# Tuning a nanobody loop against a DUF2513 protein

A tyrosine on the target lies in a strand where a binder can pair backbone to backbone, beside a helix bearing glutamates. The target is a DUF2513 domain-containing protein from Alphaproteobacteria, and the binder is a nanobody.

Target sequence: MDNSQKSQLVMARILEKSMEMGIQEWMLKFSDLELDDSYASFFYTCLEWLESEGLIRVHAYHRTMGGIANGWVQNVHLTSFGQAALNQEVSINGSPELVSQTVKNVSKEPANYSQFGDFLGGLLGGFTKSLGS

Starting nanobody: QVQLQESGGGSVQAGGSLRLSCVASGSISSEYRVDWYRQAPGKQRELVAGISPGGATRYGDFVKGRFTISRDNAKNTVYLQMDSLKPEDTAVYYCAAKRVLRGLGIEIYWGHGTQVTVSS

This is the structural model for those sequences.
């Protein structure tokens, strides 16, 4: 997988965990994503990107010594914009699909997805459409 | 990325003094609050002292004037002077550099910790 695909997989797994946990107290570690160390450099940067785009809210990033993905992240919660984006439909391989389902599909079987770019376009498109109404 | 290195821990008799140092690998003077925490076995990590970028200080209630936090921006170092030490001060002491990421959550970098042991 190239770096764009790795980024999308890490983002998908973060979003999937956030959907699963809801709005509650919880901590996210890189090991919870079940990815090998070749993804480690994407962990904090993908979280920060998702937060800066308004899809998630993070209470605190607790970084520790010894590795680029070491530490834990406190209370990763979907925002109202993130929830709205996940409820939008996008075109995946020419067919309509909920963004939330695309997140689950990319997270579960990333190697079977031929157009990872449509995942990101769905997130941004839903985000933009919501803002434009 | 900020890397923090604590030093100055060790063993001391009750009533004694220790000075802990927290040296940062990058400049922390303008953006980061630096806090000292401690954690004894089986206990929750608790705030000992903190110093803001502007030099404002704060202390945990148990400190009761016995500890002093200070910073030396030229050396990129924060100090914790601990006087009148008690056995209950025995813990691993951690420094943490904290900032609010521009409109985002709090970023916290933790050091490895340094052991302080106070014998009666």
């Amino acid at each position: 997988m190239d770096n764009s695909q790795k980024s999308q997989l890490v983002m998908a797994r973060i979003l999937e965990k956030s959907m699963e946990m809801g709005i509650q107290e919880w901590m996210l570690k890189f090991s919870d994503l079940e990815l090998d160390d070749s993804y480690a450099s994407f962990f904090y940067t993908c979280l920060e990107w998702l937060e800066s785009e308004g899809l998630i809210r993070v209470h605190a990033y607790h970084r520790t010594m010894g590795g680029i993905a070491n530490g834990w992240v406190q209370n990763v919660h979907l925002t109202s914009f993130g929830q709205a984006a996940l409820n939008q439909e996008v075109s995946i391989n020419g067919s309509p699909e909920l963004v939330s389902q695309t997140v689950k599909n990319v997270s579960k079987e990333p190697a079977n997805y031929s157009q990872f770019g449509d995942f990101l376009g769905g997130l941004l498109g839903g985000f933009t459409k919501s803002l434009g109404s | 990325q900020v890397q923090l290195q604590e030093s100055g821990g060790g063993s001391v008799q009750a009533g004694g003094s220790l000075r802990l140092s927290c040296v940062a690998s990058g400049s922390i003077s303008s953006e980061y609050r630096v806090d000292w925490y401690r954690q004894a076995p089986g206990k929750q990590r608790e705030l000992v002292a903190g110093i803001s970028p502007g030099g404002a200080t704060r202390y945990g209630d148990f400190v009761k004037g016995r500890f002093t936090i200070s910073r030396d921006n030229a050396k990129n170092t924060v100090y914790l002077q601990m006087d009148s030490l008690k056995p209950e001060d025995t813990a691993v002491y951690y420094c943490a550099a904290k900032r609010v990421l521009r409109g985002l959550g709090i970023e916290i970098y933790w050091g490895h910790g340094t052991q302080v042991t106070v014998s009666s």

All structures here are models, and computation, not experiment, decides whether a mutation strengthens binding, weakens it or leaves it alone. Numbering is sequential along each chain and follows no antibody scheme.

The target's site comprises helical E48, E51 and S52, the strand from V58 to R63, loop residues T64 and M65, and W72. The nanobody meets it through CDR3 positions 101 to 109 and framework residues Q3, W110 and H112. Each round mutates the template, meaning the best design so far.

## Round 1: L104E

The binder's L104 packs against the target's helix at E51 and S52. With glutamate here, the design comes out far behind in the prediction. No reliable pose emerges, but a likely cause is repulsion from the helix's own glutamates.

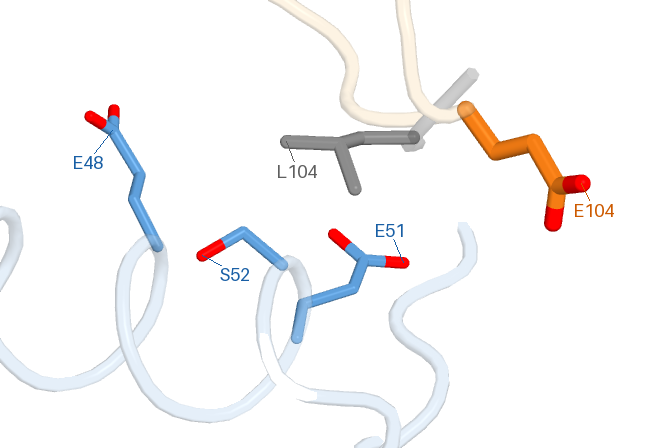
L104E laid onto the template's pose near E48, E51 and S52, with the old side chain gray, the new one orange and target residues blue. In every panel, a dashed line is a polar contact in that particular model; some don't hold up in repeat predictions, and the text doesn't count them.

## Round 2: L104Y

Tyrosine replaces the same leucine, offering E51 and S52 an uncharged aromatic ring. The mutation is predicted to be harmful. The binder's placement becomes uncertain; perhaps the long, rigid side chain is too large for this spot.

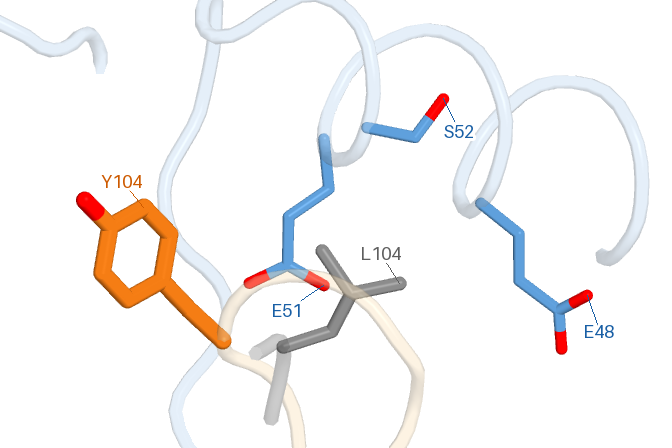
L104Y with the target's E48, E51 and S52.

## Round 3: Y109L

At the end of CDR3, Y109 rests against the target's R63. Leucine in its place is predicted to destabilize the complex, and the model settles on no clear pose. Aromatic rings stack well on arginine, which may be what leucine cannot supply.

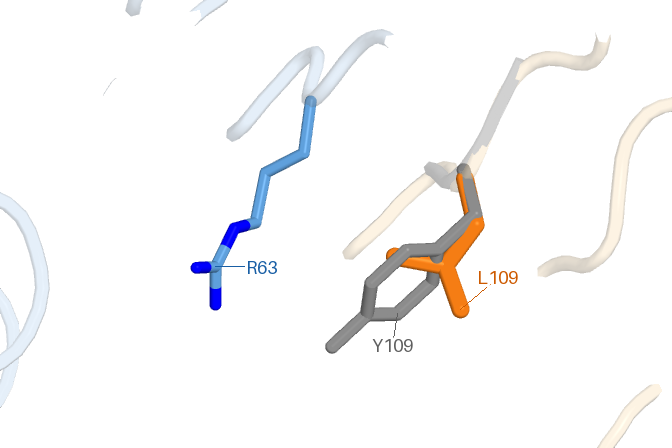
Y109L beside the target's R63.

## Round 4: I106L

The binder's I106 forms backbone hydrogen bonds with the target's H59 and Y61 and packs on A60. Its isomer leucine falls far behind in the prediction. There is no trustworthy pose to explain so large an effect, though it suggests that shape matters here as well as hydrophobicity.

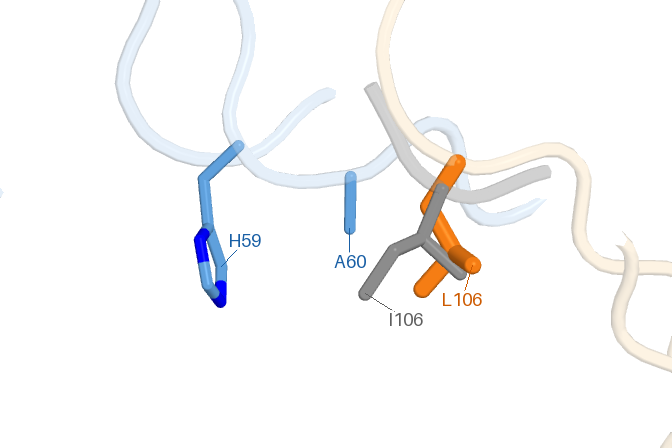
I106L laid onto the template's pose, with the target's H59 and A60.

## Round 5: G105R/I108F

The backbone of G105 hydrogen-bonds to the target's E51, while I108 pairs with the backbone of Y61 and R63 and packs on H62. Enlarging both is predicted to be harmful. The pose is uncertain, and although either could crowd the interface, their effects cannot be separated.

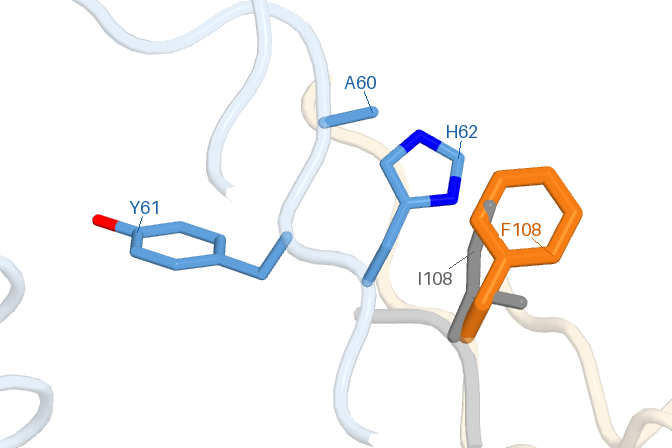
The I108F mutation of this pair, with the target's A60, Y61 and H62.

## Round 6: L101K

The binder's L101 lies against the target's E48 and Y61. Lysine here comes out ahead in the prediction, and L101K enters the template. K101 gives up the leucine's packing and forms a salt bridge with E48. A positive charge probably suits this acidic neighbor better than a plain hydrocarbon does.

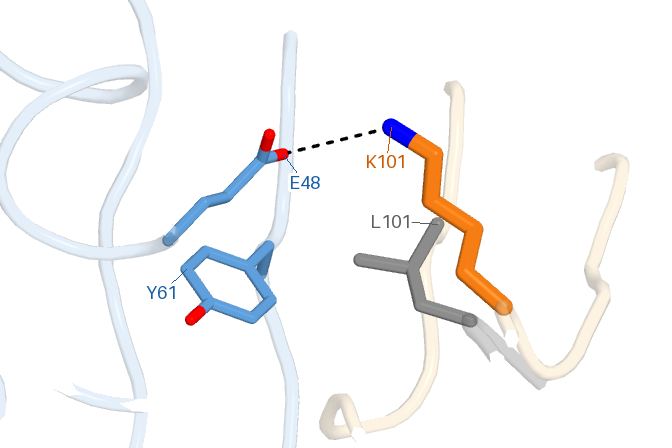
L101K with the target's E48 and Y61.

## Round 7: I108L

Leucine replaces I108, which pairs with the target's strand and leans on H62. The mutation is predicted to destabilize the complex severely, leaving no dependable pose. Isoleucine branches at its beta carbon and favors an extended backbone, so it may hold this stretch in shape for pairing.

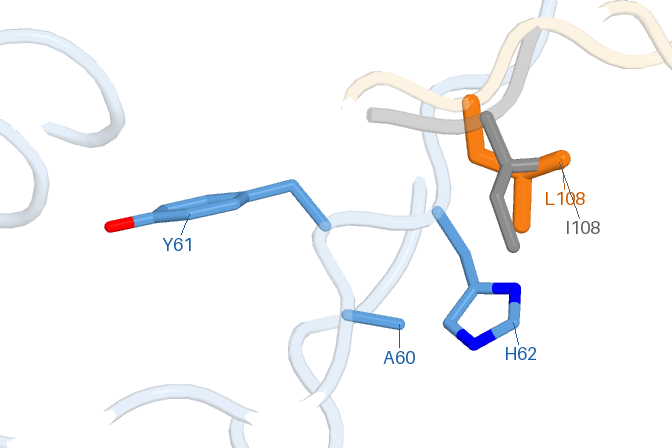
I108L laid onto the template's pose, with the target's A60, Y61 and H62.

## Round 8: I106W

Tryptophan takes the place of I106, which packs on the target's A60 between backbone bonds to H59 and Y61. The variant comes out behind in the prediction. W106 keeps those contacts, but L104 leaves S52 and G105 loses its bond to E51. The bulky ring seems to fit at the cost of shifting the neighboring residues.

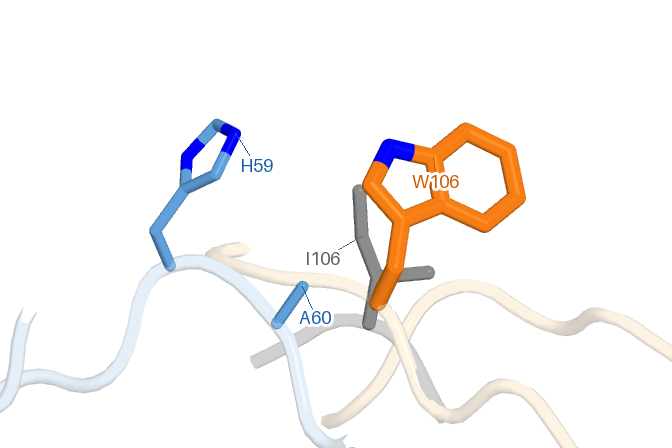
I106W with the target's H59 and A60.

## Round 9: G105W

G105 has no side chain and meets the target's E51 through its backbone. Tryptophan here is predicted to be very harmful. No convincing pose is found, plausibly because the space between the target's helix and strand cannot take the ring.

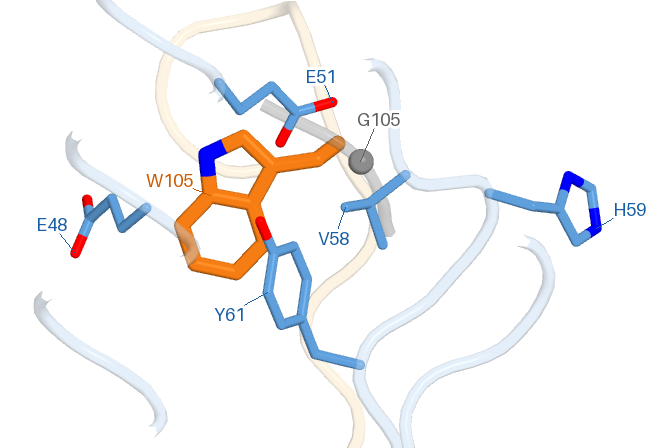
G105W among the target's E48, E51, V58, H59 and Y61.

## Round 10: I106M/E107D

Methionine replaces I106, which lies over the target's A60, and aspartate shortens E107, whose charge sits near the like-charged E48. Together they are predicted to stabilize the complex, and both join the template.

M106 keeps the backbone bonds and the packing on A60. D107 is still near E48 but gains a salt bridge with the target's R63, while the binder's K101 now lies close to that same positive residue. The new bridge may help, but this round cannot divide the credit.

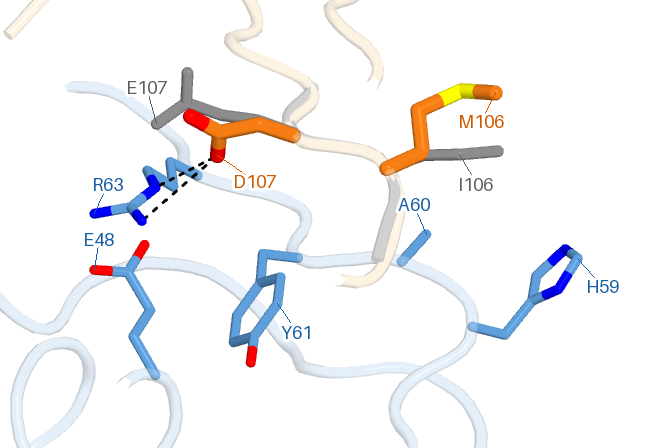
I106M/E107D with the target's E48, H59, A60, Y61 and R63.

## Round 11: M106I

With D107 retained, M106, paired with the target's H59 and Y61 and packed on A60, reverts to isoleucine. The reversion comes out behind in the prediction, so methionine contributes in its own right and stays. Local contacts are unchanged, but the binder's W110 loses its packing on the target's W72. Methionine's flexibility may let the whole strand seat better.

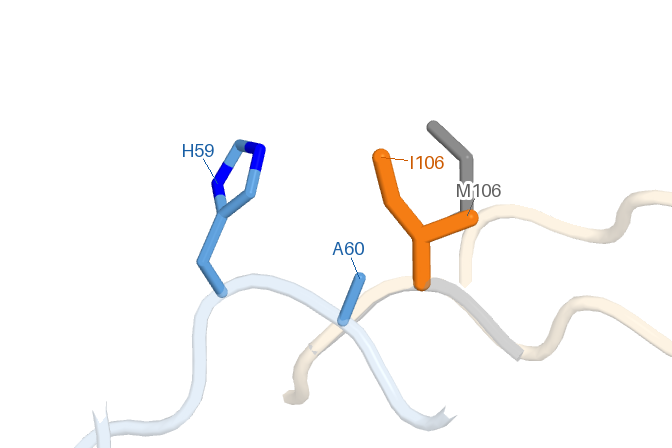
M106I with the target's H59 and A60.

## Round 12: D107Q

The binder's D107 bridges to the target's R63 while sitting near the negative E48. Neutral glutamine is predicted to be helpful and is carried forward.

Q107 hydrogen-bonds to R63 and packs on Y61. Elsewhere, L104 gains contact with E48, and K101 is no longer close to R63. Between opposite charges, an amide probably works well because it can bond to one without repelling the other.

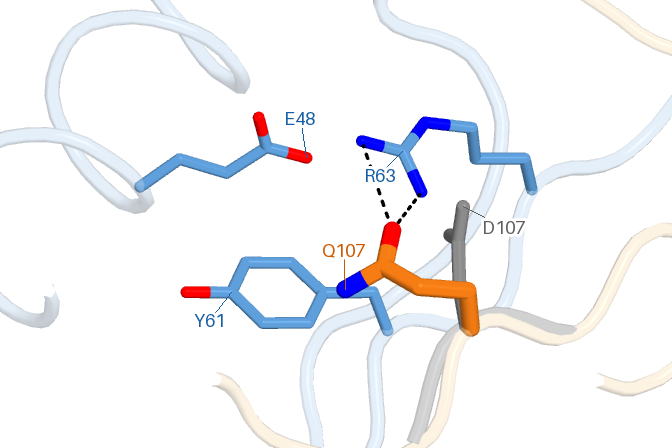
D107Q with the target's E48, Y61 and R63.

## Round 13: L104H

L104 now packs on the target's E48, E51 and S52. Histidine is predicted to be harmless, with no clear gain, so the template keeps leucine.

H104 packs on E48 and E51 and hydrogen-bonds to S52 and the backbone of E48. G105 gains a backbone bond with the target's V58, but Q107 loses its bond to R63. These gains and losses appear to cancel.

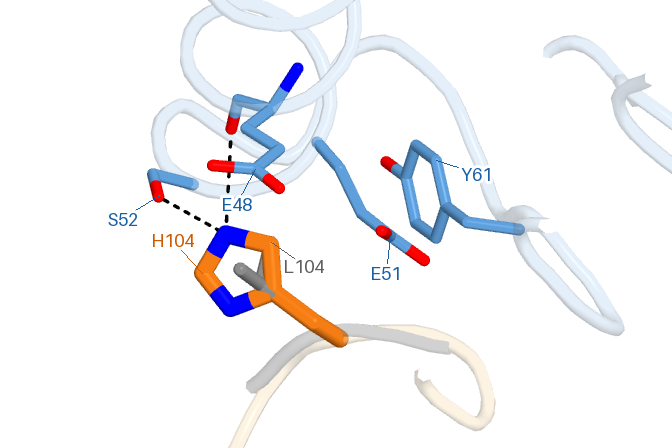
L104H with the target's E48, E51, S52 and Y61.

## Round 14: M106F/Y109I

Phenylalanine replaces M106 over the target's A60, and isoleucine replaces Y109 against R63. The prediction puts the pair far behind, without a reliable pose. Added bulk at 106 and loss of the ring at 109 each echo an earlier setback, but neither is isolated here.

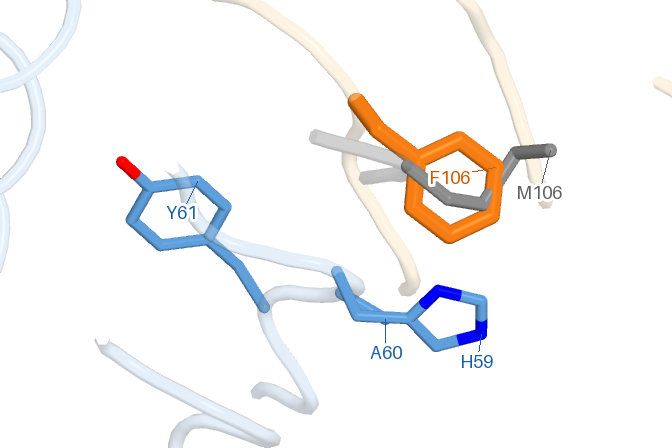
The M106F mutation of this pair laid onto the template's pose, with the target's H59, A60 and Y61.

## Round 15: G105K/Y109E

Lysine replaces G105, which bonds to the target's E51, and glutamate replaces Y109, which rests on R63. Although each new charge is opposite to its neighbor's, the pair is predicted to destabilize the complex greatly. The pose is unresolved. Charge matching presumably cannot make up for crowding at 105, lost stacking at 109, or both.

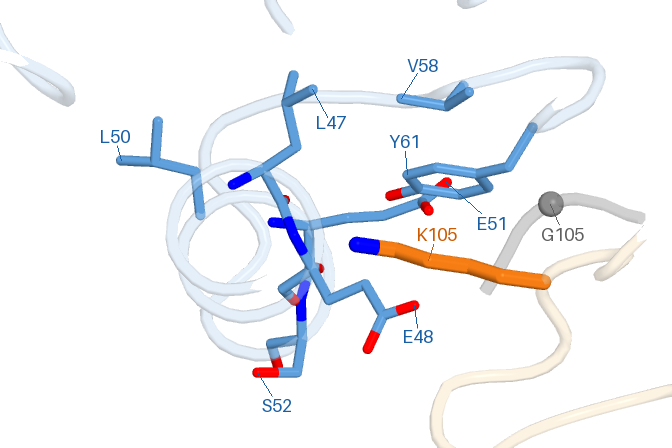
The G105K mutation of this pair laid onto the template's pose, near the target's E48, E51, S52, V58 and Y61.

## Round 16: G105E

Glutamate alone replaces G105, the backbone partner of the target's E51. The mutation is predicted to be strongly harmful. E105 packs on E51 and Y61, bringing like charges together, while L104 loses all its packing on the helix. The side chain appears to pry the loop away, with repulsion perhaps adding to the cost.

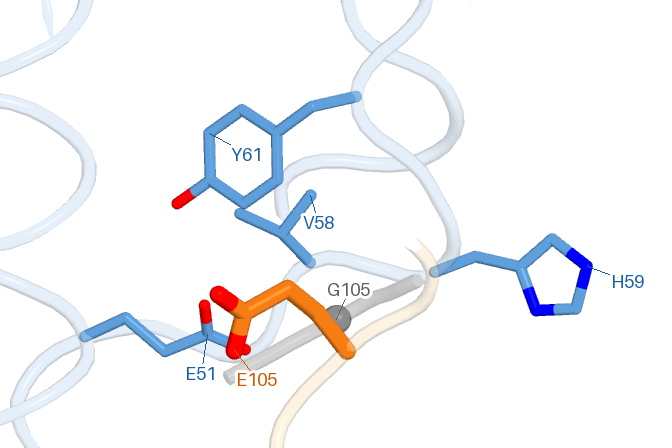
G105E with the target's E51, V58, H59 and Y61.

## Round 17: G105N

Asparagine puts a smaller, neutral side chain at G105, next to the target's E51. It also comes out far behind in the prediction.

N105 hydrogen-bonds to E51 and packs on E51 and Y61, and Q107 gains a bond to E48. However, K101 loses its salt bridge and L104 slips off E48 and E51. Even without a charge, a side chain here seems to displace more valuable contacts than it makes.

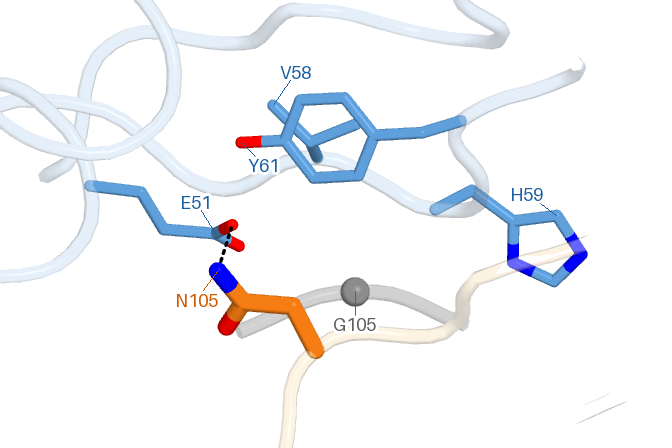
G105N with the target's E51, V58, H59 and Y61.

## Round 18: L104F/G105L

Phenylalanine replaces L104 on the target's helix, and leucine replaces G105 beside E51. This hydrophobic pair is predicted to be very harmful, and no credible pose results. Losing glycine could account for that, so the effect of F104 remains unknown.

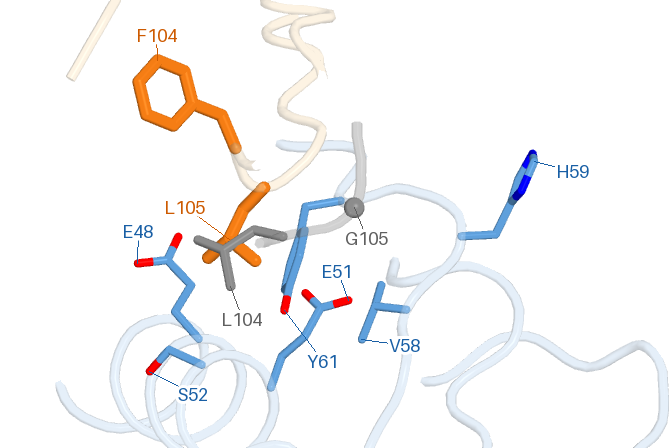
L104F/G105L with the target's E48, E51, S52, V58, H59 and Y61.

## The final design

The best design is the template from round 12, which differs from the start by L101K/I106M/E107Q. It comes out far ahead of the starting nanobody in the prediction, and its interface is modelled with confidence.

Final nanobody: QVQLQESGGGSVQAGGSLRLSCVASGSISSEYRVDWYRQAPGKQRELVAGISPGGATRYGDFVKGRFTISRDNAKNTVYLQMDSLKPEDTAVYYCAAKRVKRGLGMQIYWGHGTQVTVSS

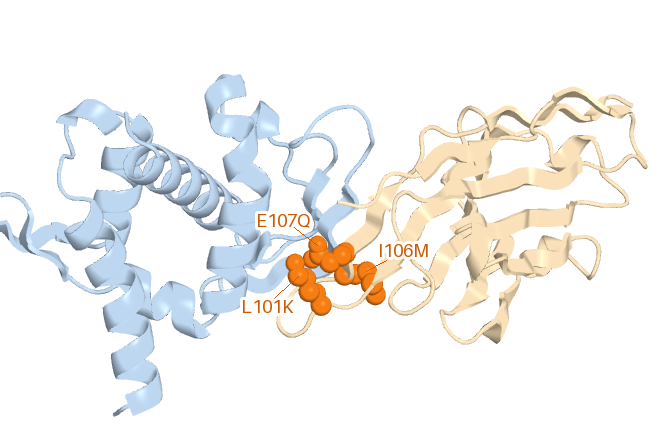
The final complex, with the target pale blue, the binder pale orange and side chains that differ from the start as orange spheres.

## What this target wants

The predictions favor a binder that extends the target's strand, with positions 106, 108 and 110 pairing to the backbone of H59, Y61 and R63. Flexible methionine does best at 106, over A60, and beta-branched isoleucine at 108, against H62. Y109 is favored beside R63, probably for its ring. In the framework, W110 contacts H62, T64 and W72, and Q3 and H112 pack on M65, though these binder positions go untested.

Toward the acidic helix, the predictions favor lysine at 101 to pair with E48, and a medium-sized leucine or histidine at 104. Glycine is preferred at 105, where every variant bearing a side chain falls behind. At 107, between the target's E48 and R63, neutral glutamine does best.

They disfavor negative charge near the target's glutamates, tyrosine at 104, tryptophan at 106, and even the seemingly mild swap to leucine at 106 or 108. A new contact appears worthwhile only when the rest of the loop stays seated.